# Designing a minibinder for a peptidase A2 domain-containing protein

The target is a peptidase A2 domain-containing protein from Candidatus Altarchaeota.

Target sequence: MALTVRYKKGPKRVYRPYIEVVLCNEDKSKKVACLLDSGADTSFIPRAFAEYLNLNLSAEPEESKGVMGTFETVLSHMTIIVPKARPRIILPVVPVRVPVEDKFDPMFLIGRNGFFDKFEITFREHKREVKLKIVPKRAY

Starting binder sequence: MSARERFVEKLRRKALRFLLRLAREALGEEGSGVNEEDVSIEDLDAFVEFLIYIKKNNRSSLYYRIFFN

This is the structural model for those sequences.
């Protein structure tokens, strides 16, 4: 089973491989477009959004290195639902880094940990498409 | 069966029920088709282990929301 998604224009009007997901925690959820980022080990969401989801942000801050320099993040977790996948994909415990404070433009990134190993992912740049082929799961 | 095994089995059932309810609510009209097949055994097991971890470390209300609701 596979999901094919067309690239979308992101900031600066550049086509990028965004995927529509639902980010959840407890009784809060929000549908967002997240960049599939194979260069990121861990997913990343803005601080304000993590607070809306009531994520547990009590972990000790750690330094993170990015293109824009060094900043502090807190490791947390969230549920990701891929609503257009068939069968639906519910990932209950996906690690996510949350900045201690929002200092730059908001980014929603899906990194490799807890997400990429559920799929074979094919980027078809010439068609501006990404395909997510679900890795077979053991049946309940 | 030991008390721990009964606890884990109870938590597993509650965790599954929680995930299905969460997905149904989060998906709105599209949520009517959500069922147990949408949650892999591996993912549910990982979630249960995670819940046990946060319970032991007293780090989140999520465990209590699931276990007592």

Every structure and binding outcome here is computed from models of the complex, not measured.

## Step 1

What happens when binder phenylalanine 18 is changed to glutamate?

Prediction: Computed binding goes down. Phe18, in the first helix, rests against target Glu26, whereas Glu18 finds no lasting partner. A negative charge is probably a poor neighbor for that acidic residue. Binder Glu25 also ends up near the like-charged target Asp27. The starting binder remains the working design.

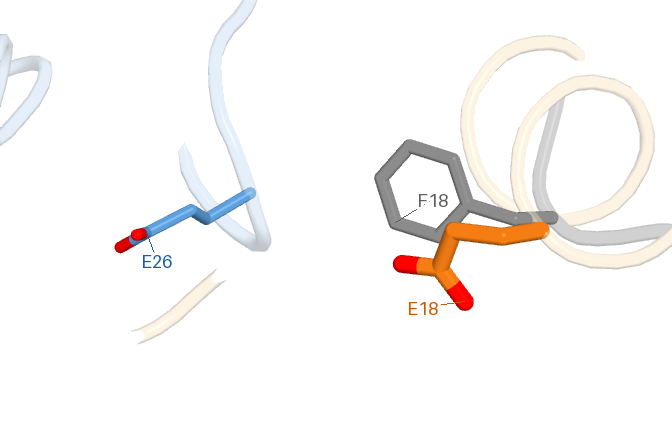
Phenylalanine 18 to glutamate beside target Glu26, with the old side chain gray, the new one orange and target residues blue. Dashes in these pictures mark polar contacts in a single prediction; the text follows the consensus of the predictions, so the two can differ.

## Step 2

What follows from changing binder leucine 19 to phenylalanine and isoleucine 41 to lysine?

Prediction: Computed binding holds about level. Leu19 touches target Pro92, and the larger ring also reaches Thr79 and Ile90. Lys41, like the isoleucine, lies against target Tyr140. Binder Leu22 loses target Thr79, among other shifts, so gains and losses may cancel. Neither swap is kept.

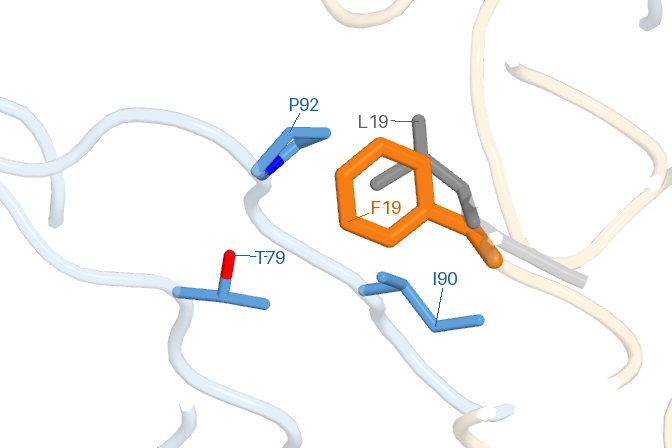
Leucine 19 to phenylalanine, with target Thr79, Ile90 and Pro92.

## Step 3

How does the binder fare with alanine 26 to aspartate and aspartate 43 to glutamate?

Prediction: The modelled interface deteriorates sharply, leaving no reliable pose. Ala26 grazes target Val22, Cys24, Ser29 and Ile81, a largely nonpolar setting for a charge. Asp43, in the second helix, touches target Pro92 and forms a salt bridge with Lys118, which a longer acid might fit poorly. Either swap could be responsible, and both are dropped.

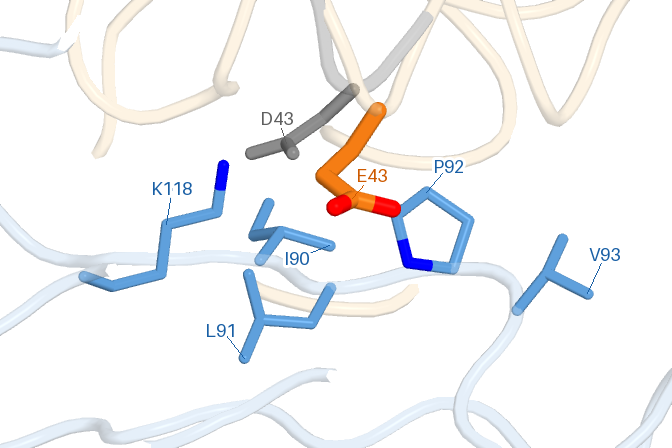
Aspartate 43 to glutamate, with target Ile90, Leu91, Pro92, Val93 and Lys118.

## Step 4

What is the effect of binder phenylalanine 50 to histidine?

Prediction: The modelled interface improves. Both rings sit against target His77 and Val93, but histidine is more polar, which may suit this partly polar patch. In the third helix, binder Leu62 gains a backbone hydrogen bond to target Glu26 and touches Asp27, while Tyr63 reaches target Asn25. Similar gains bring no benefit in step 2, so contacts explain this only partly. His50 enters the working design.

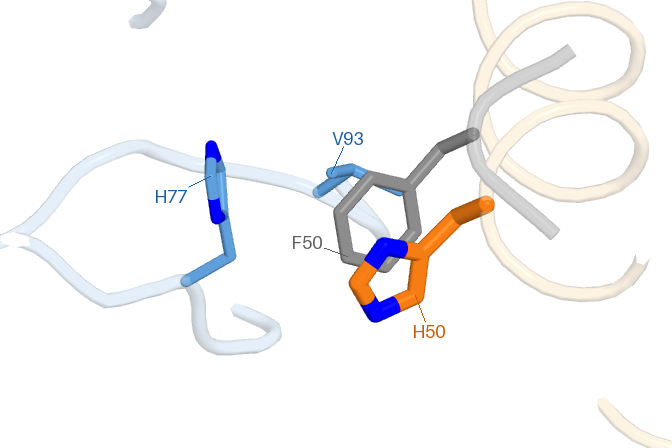
Phenylalanine 50 to histidine, with target His77 and Val93.

## Step 5

What do binder glutamate 9 to arginine and tyrosine 63 to methionine do together?

Prediction: Computed binding goes down. Tyr63 lies against target Asn25 and Glu26 and hydrogen-bonds to the Glu26 backbone. Methionine keeps only the packing on Glu26, and binder Ser61 and Leu62 lose their hydrogen bonds to that residue too. Position 9 hardly meets the target in either form, making the lost tyrosine the likelier cause. The pair is discarded.

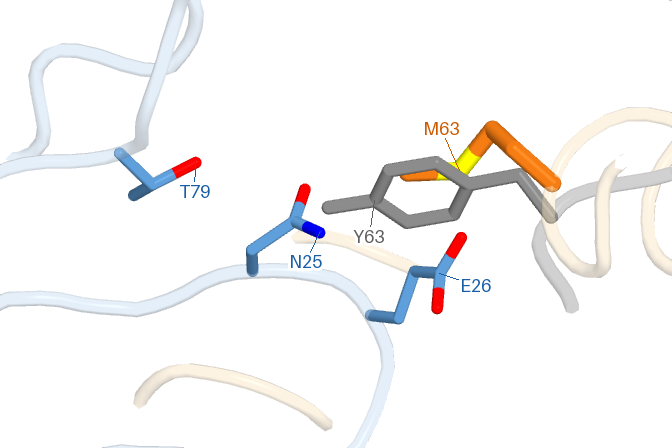
Tyrosine 63 to methionine, with target Asn25, Glu26 and Thr79.

## Step 6

What comes of changing binder glutamate 30 to aspartate?

Prediction: Computed binding is essentially unchanged. This loop residue loses its salt bridge with target Arg86 but keeps its backbone hydrogen bond to Arg88. Exposed salt bridges often contribute little because water competes for both charges, as may be the case here. Glu30 stays.

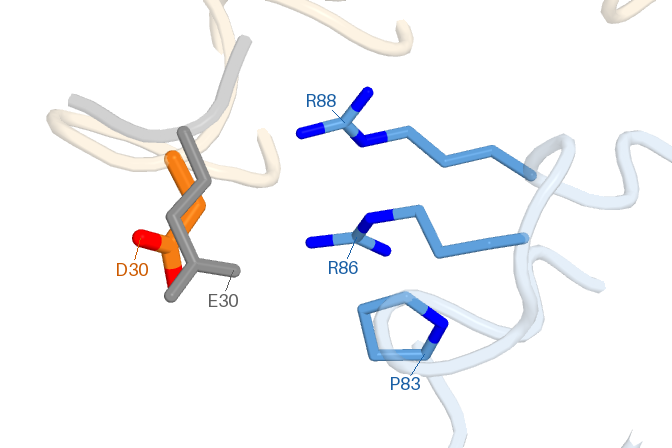
Glutamate 30 to aspartate, with target Pro83, Arg86 and Arg88.

## Step 7

How does the complex respond to binder leucine 16 to phenylalanine and aspartate 43 to isoleucine?

Prediction: Computed binding falls steeply, and the binder shifts position. Leu16 touches target Tyr140, but Phe16 has no stable contact. Ile43 meets target Ile90, Leu91 and Ile134 at the cost of the Pro92 contact and the Lys118 salt bridge. The new nonpolar packing apparently cannot offset the combined losses. Neither swap carries forward.

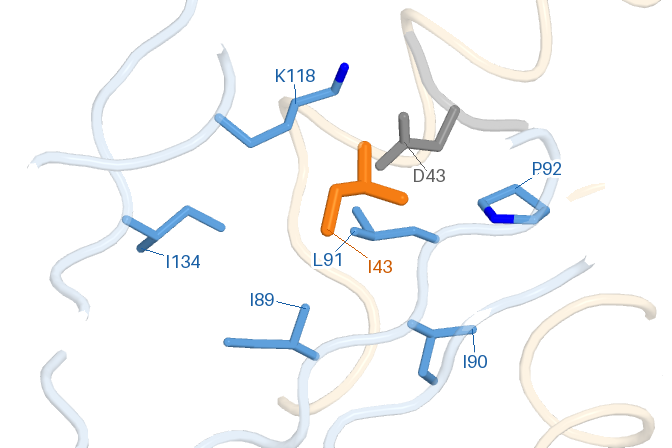
Aspartate 43 to isoleucine, with target Ile89, Ile90, Leu91, Pro92, Lys118 and Ile134.

## Step 8

What results from binder alanine 23 to threonine and histidine 50 to tyrosine?

Prediction: Computed binding goes up. Ala23 touches target Ile90, and the branched threonine also reaches Ile81. Tyr50 stays against target His77 and Val93, again offering a ring with a polar group. In the binder's long loop, Glu30 gains a salt bridge with target Lys31, and Ser32 a backbone hydrogen bond to Arg88. The credit cannot be divided between the swaps, and both join the working design.

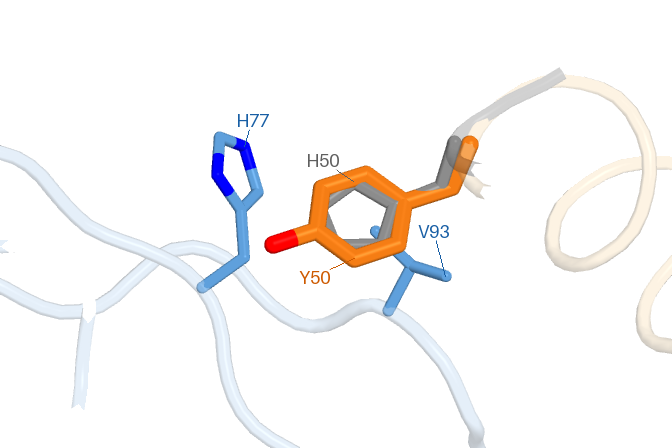
Histidine 50 to tyrosine, with target His77 and Val93.

## Step 9

With Thr23 and Tyr50 in place, what does binder glutamate 30 to aspartate do?

Prediction: The modelled interface is about as good as before. The salt bridge moves from target Lys31 to Arg86, while the backbone hydrogen bond to Arg88 persists. With several basic residues nearby, either acid seems adequate. The working design keeps Glu30.

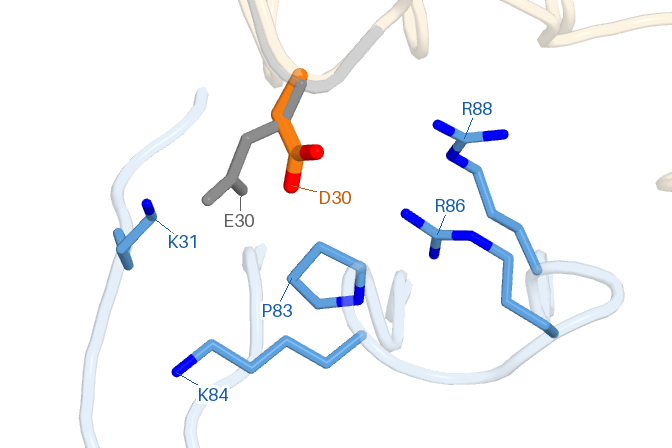
Glutamate 30 to aspartate, with target Lys31, Pro83, Lys84, Arg86 and Arg88.

## Step 10

What happens with binder phenylalanine 47 to valine and tyrosine 50 to leucine?

Prediction: Computed binding drops drastically, and no dependable pose emerges. Phe47 covers target Pro92 and Val93, and Tyr50 covers His77 and Val93. Smaller aliphatic side chains probably leave this surface underfilled, though the cost of each swap is unknown. Both rings are retained.

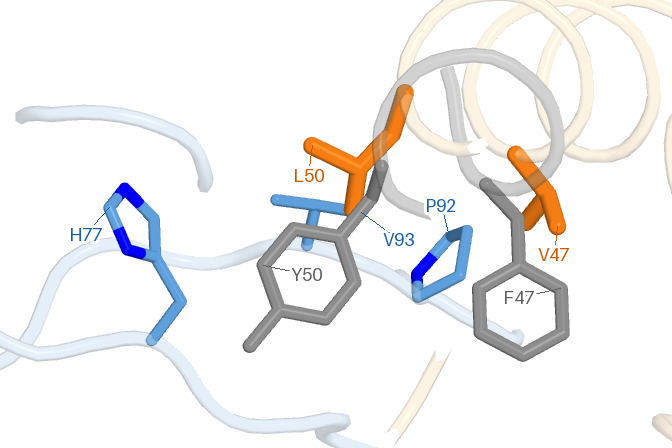
Tyrosine 50 to leucine and phenylalanine 47 to valine, with target His77, Pro92 and Val93.

## Step 11

Where do binder arginine 13 to tryptophan and alanine 26 to asparagine lead?

Prediction: The modelled interface deteriorates. Arg13 only brushes target Tyr140, and Trp13 finds no regular partner. Asn26 makes more contact than alanine, touching target Val22 and hydrogen-bonding to Ser29. However, the binder's loop loses Ser32's hydrogen bond and Asp38's salt bridge, both with target Arg88. Extra bulk at 26 may displace the loop, although neither swap is tested alone. Both are set aside.

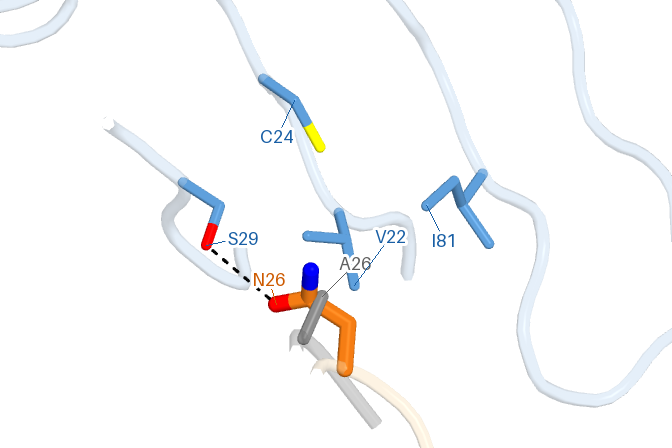
Alanine 26 to asparagine, with target Val22, Cys24, Ser29 and Ile81.

## Step 12

What is the outcome of binder glutamate 9 to phenylalanine and glutamate 37 to leucine?

Prediction: Computed binding goes down. Position 9 has no consistent target contact before or after. Glu37 skims target Ala139, whereas Leu37 settles on Ile90. Binder Thr23 loses Ile90, and Glu30 loses its links to target Lys31 and Arg88. The leucine may be competing for a surface that is already occupied. The working design is unchanged.

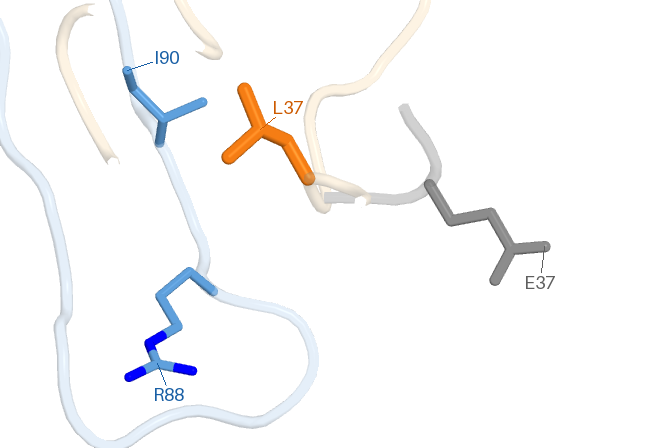
Glutamate 37 to leucine, with target Arg88 and Ile90 and the old binder laid onto the new pose.

## Step 13

How does binder valine 39 to tryptophan affect the interface?

Prediction: The modelled interface deteriorates badly. Val39, in the long loop, forms a main-chain hydrogen bond with target Tyr140. Trp39 instead lies against target Ile90 and Pro92, while binder Leu22 loses target Cys24 and Ser32 loses Arg88. The bulky ring likely crowds the interface and disturbs its neighbors. Val39 stays.

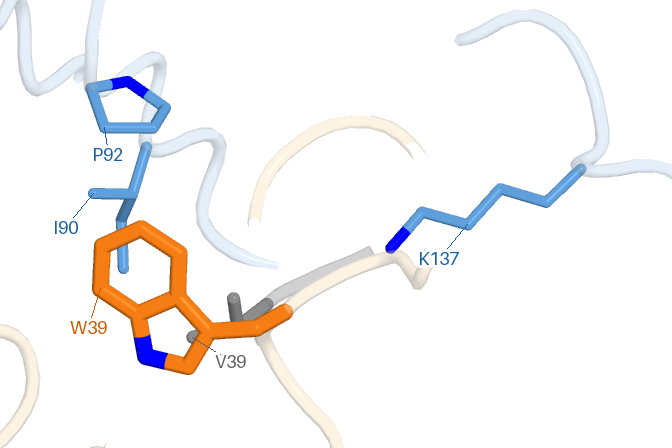
Valine 39 to tryptophan, with target Ile90, Pro92 and Lys137.

## Step 14

What follows when binder threonine 23 is changed to valine?

Prediction: Computed binding goes down by a large margin. Valine has nearly the same shape and still touches target Ile81 and Ile90. Yet binder Glu30 loses its salt bridge with target Lys31, and Ser32 and Asp38 lose hydrogen bonds to Arg88. Threonine's hydroxyl may help organize the loop, but its direct target contacts do not explain the difference. Thr23 is retained.

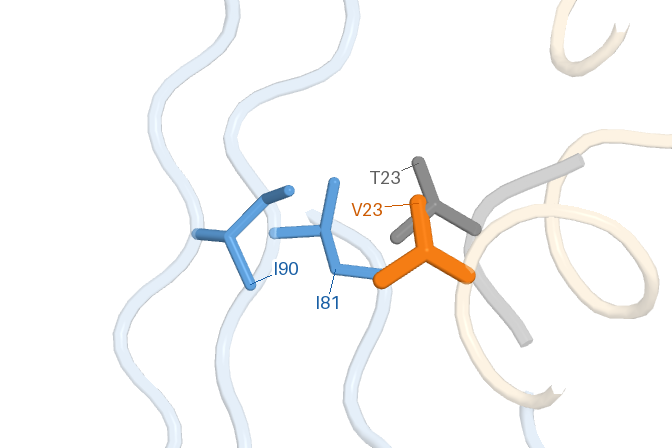
Threonine 23 to valine, with target Ile81 and Ile90.

## Step 15

What comes of binder valine 34 to tyrosine and tyrosine 63 to asparagine?

Prediction: The modelled interface deteriorates greatly, and the pose moves. Val34 rests on target Arg88, a contact that Tyr34 does not hold. Asn63 is polar but short, and only grazes target Asn25 and Glu26, losing tyrosine's hydrogen bond. Two separate patches are disturbed, so both swaps may contribute. Neither is adopted.

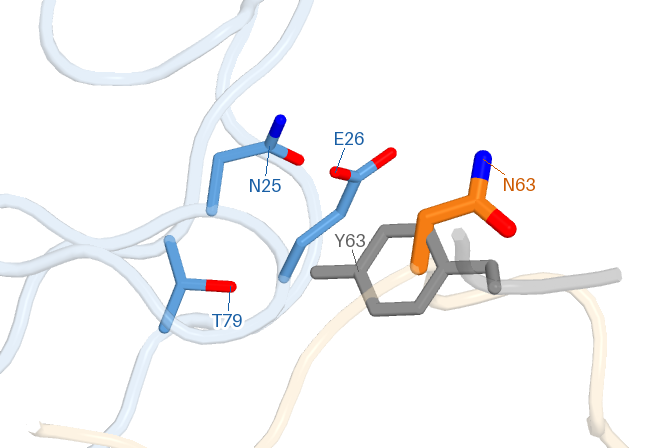
Tyrosine 63 to asparagine, with target Asn25, Glu26 and Thr79.

## Step 16

How does the design fare with binder leucine 27 to asparagine and aspartate 43 to isoleucine?

Prediction: Computed binding plunges, with no trustworthy pose. Leu27 offers a nonpolar surface to target Pro83, which an amide would probably match poorly. Ile43 removes the charge that pairs with target Lys118. The result echoes step 7, but again a second swap clouds the cause. Both are dropped.

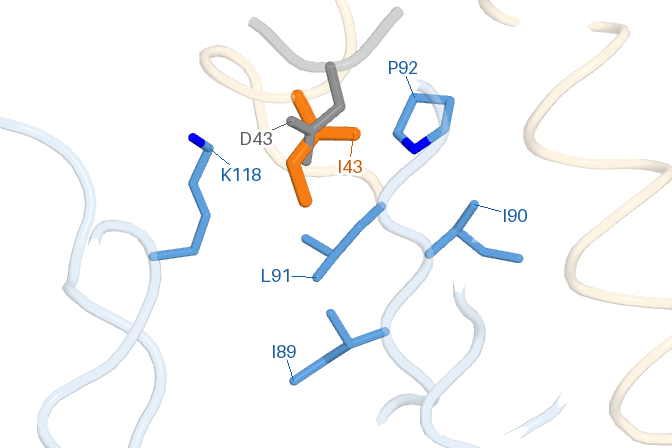
Aspartate 43 to isoleucine, with target Ile89, Ile90, Leu91, Pro92 and Lys118.

## Step 17

What is the effect of binder aspartate 43 to phenylalanine and alanine 46 to glycine?

Prediction: The modelled interface deteriorates severely, and the binder cannot be placed with confidence. Phenylalanine cannot form Asp43's salt bridge with target Lys118 and may be too large beside Pro92. Ala46 has only a glancing contact with target Val93, but glycine could loosen the second helix. The working design takes neither swap.

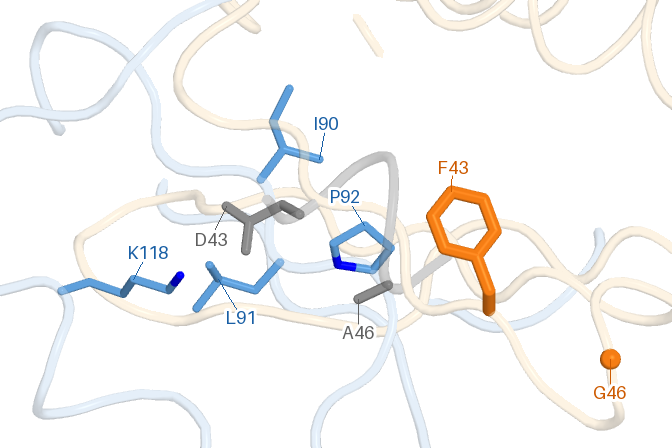
Aspartate 43 to phenylalanine and alanine 46 to glycine, laid onto the earlier design's pose, with target Ile90, Leu91, Pro92 and Lys118.

## Step 18

What happens with binder phenylalanine 18 to tyrosine and tyrosine 50 to phenylalanine?

Prediction: Computed binding goes down sharply. Phe18 by now scarcely reaches target Glu26, whereas Tyr18 packs against it and hydrogen-bonds to its backbone. Phe50 keeps target His77 and Val93, but binder Glu30, Ser32 and Asp38 lose polar links to target Lys31 and Arg88. The result fits step 4's preference for a polar ring at 50, although Tyr18 could also be responsible. Both swaps are discarded.

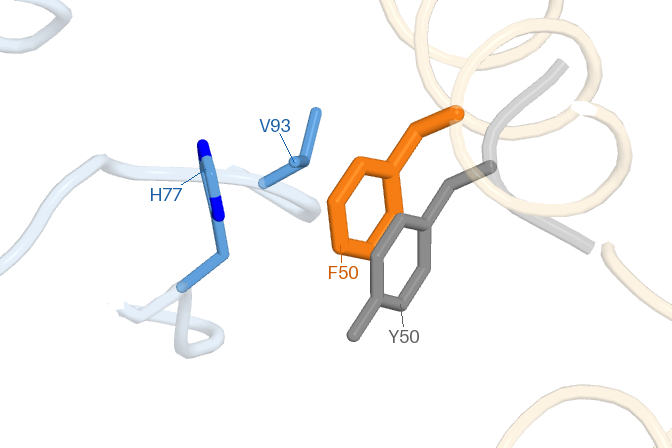
Tyrosine 50 to phenylalanine, with target His77 and Val93.

## What the target wants from a binder

The best design is the one from step 8, carrying alanine 23 to threonine and phenylalanine 50 to tyrosine relative to the start. Its modelled interface is confident, and its computed binding is far better than the starting binder's.

Final binder sequence: MSARERFVEKLRRKALRFLLRLTREALGEEGSGVNEEDVSIEDLDAFVEYLIYIKKNNRSSLYYRIFFN

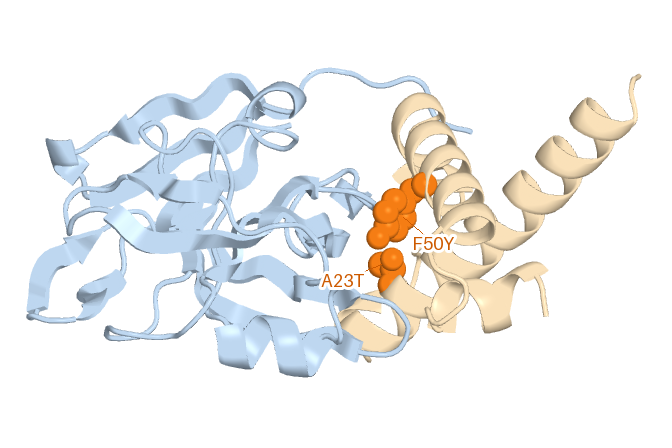
The whole final complex, with the target pale blue, the binder pale orange and the side chains that differ from the start as orange spheres.

The predictions favor a well-fitted nonpolar center. Binder Leu19 and Phe47 cover target Pro92, while Leu22 meets Cys24 and Leu27 meets Pro83. Against target Ile81 and Ile90, binder position 23 prefers threonine to valine. Against target His77 and Val93, position 50 appears to want a ring with a polar group, either tyrosine or histidine.

Around that center, the predictions favor Asp43 opposite target Lys118, though every replacement comes with a second swap. They also favor Tyr63 against target Asn25 and Glu26, and a loop that holds target Arg88 through binder positions 30, 32, 34 and 38. Either acid serves at 30.

The models argue against an acid at binder position 18, a bulky ring at 39 and shrinking 47 and 50 together. Less certainly, they disfavor larger polar residues at 26 and leucine at 37. A new contact is no guarantee of better predicted binding, especially when it comes at the expense of the loop's hold on target Arg88.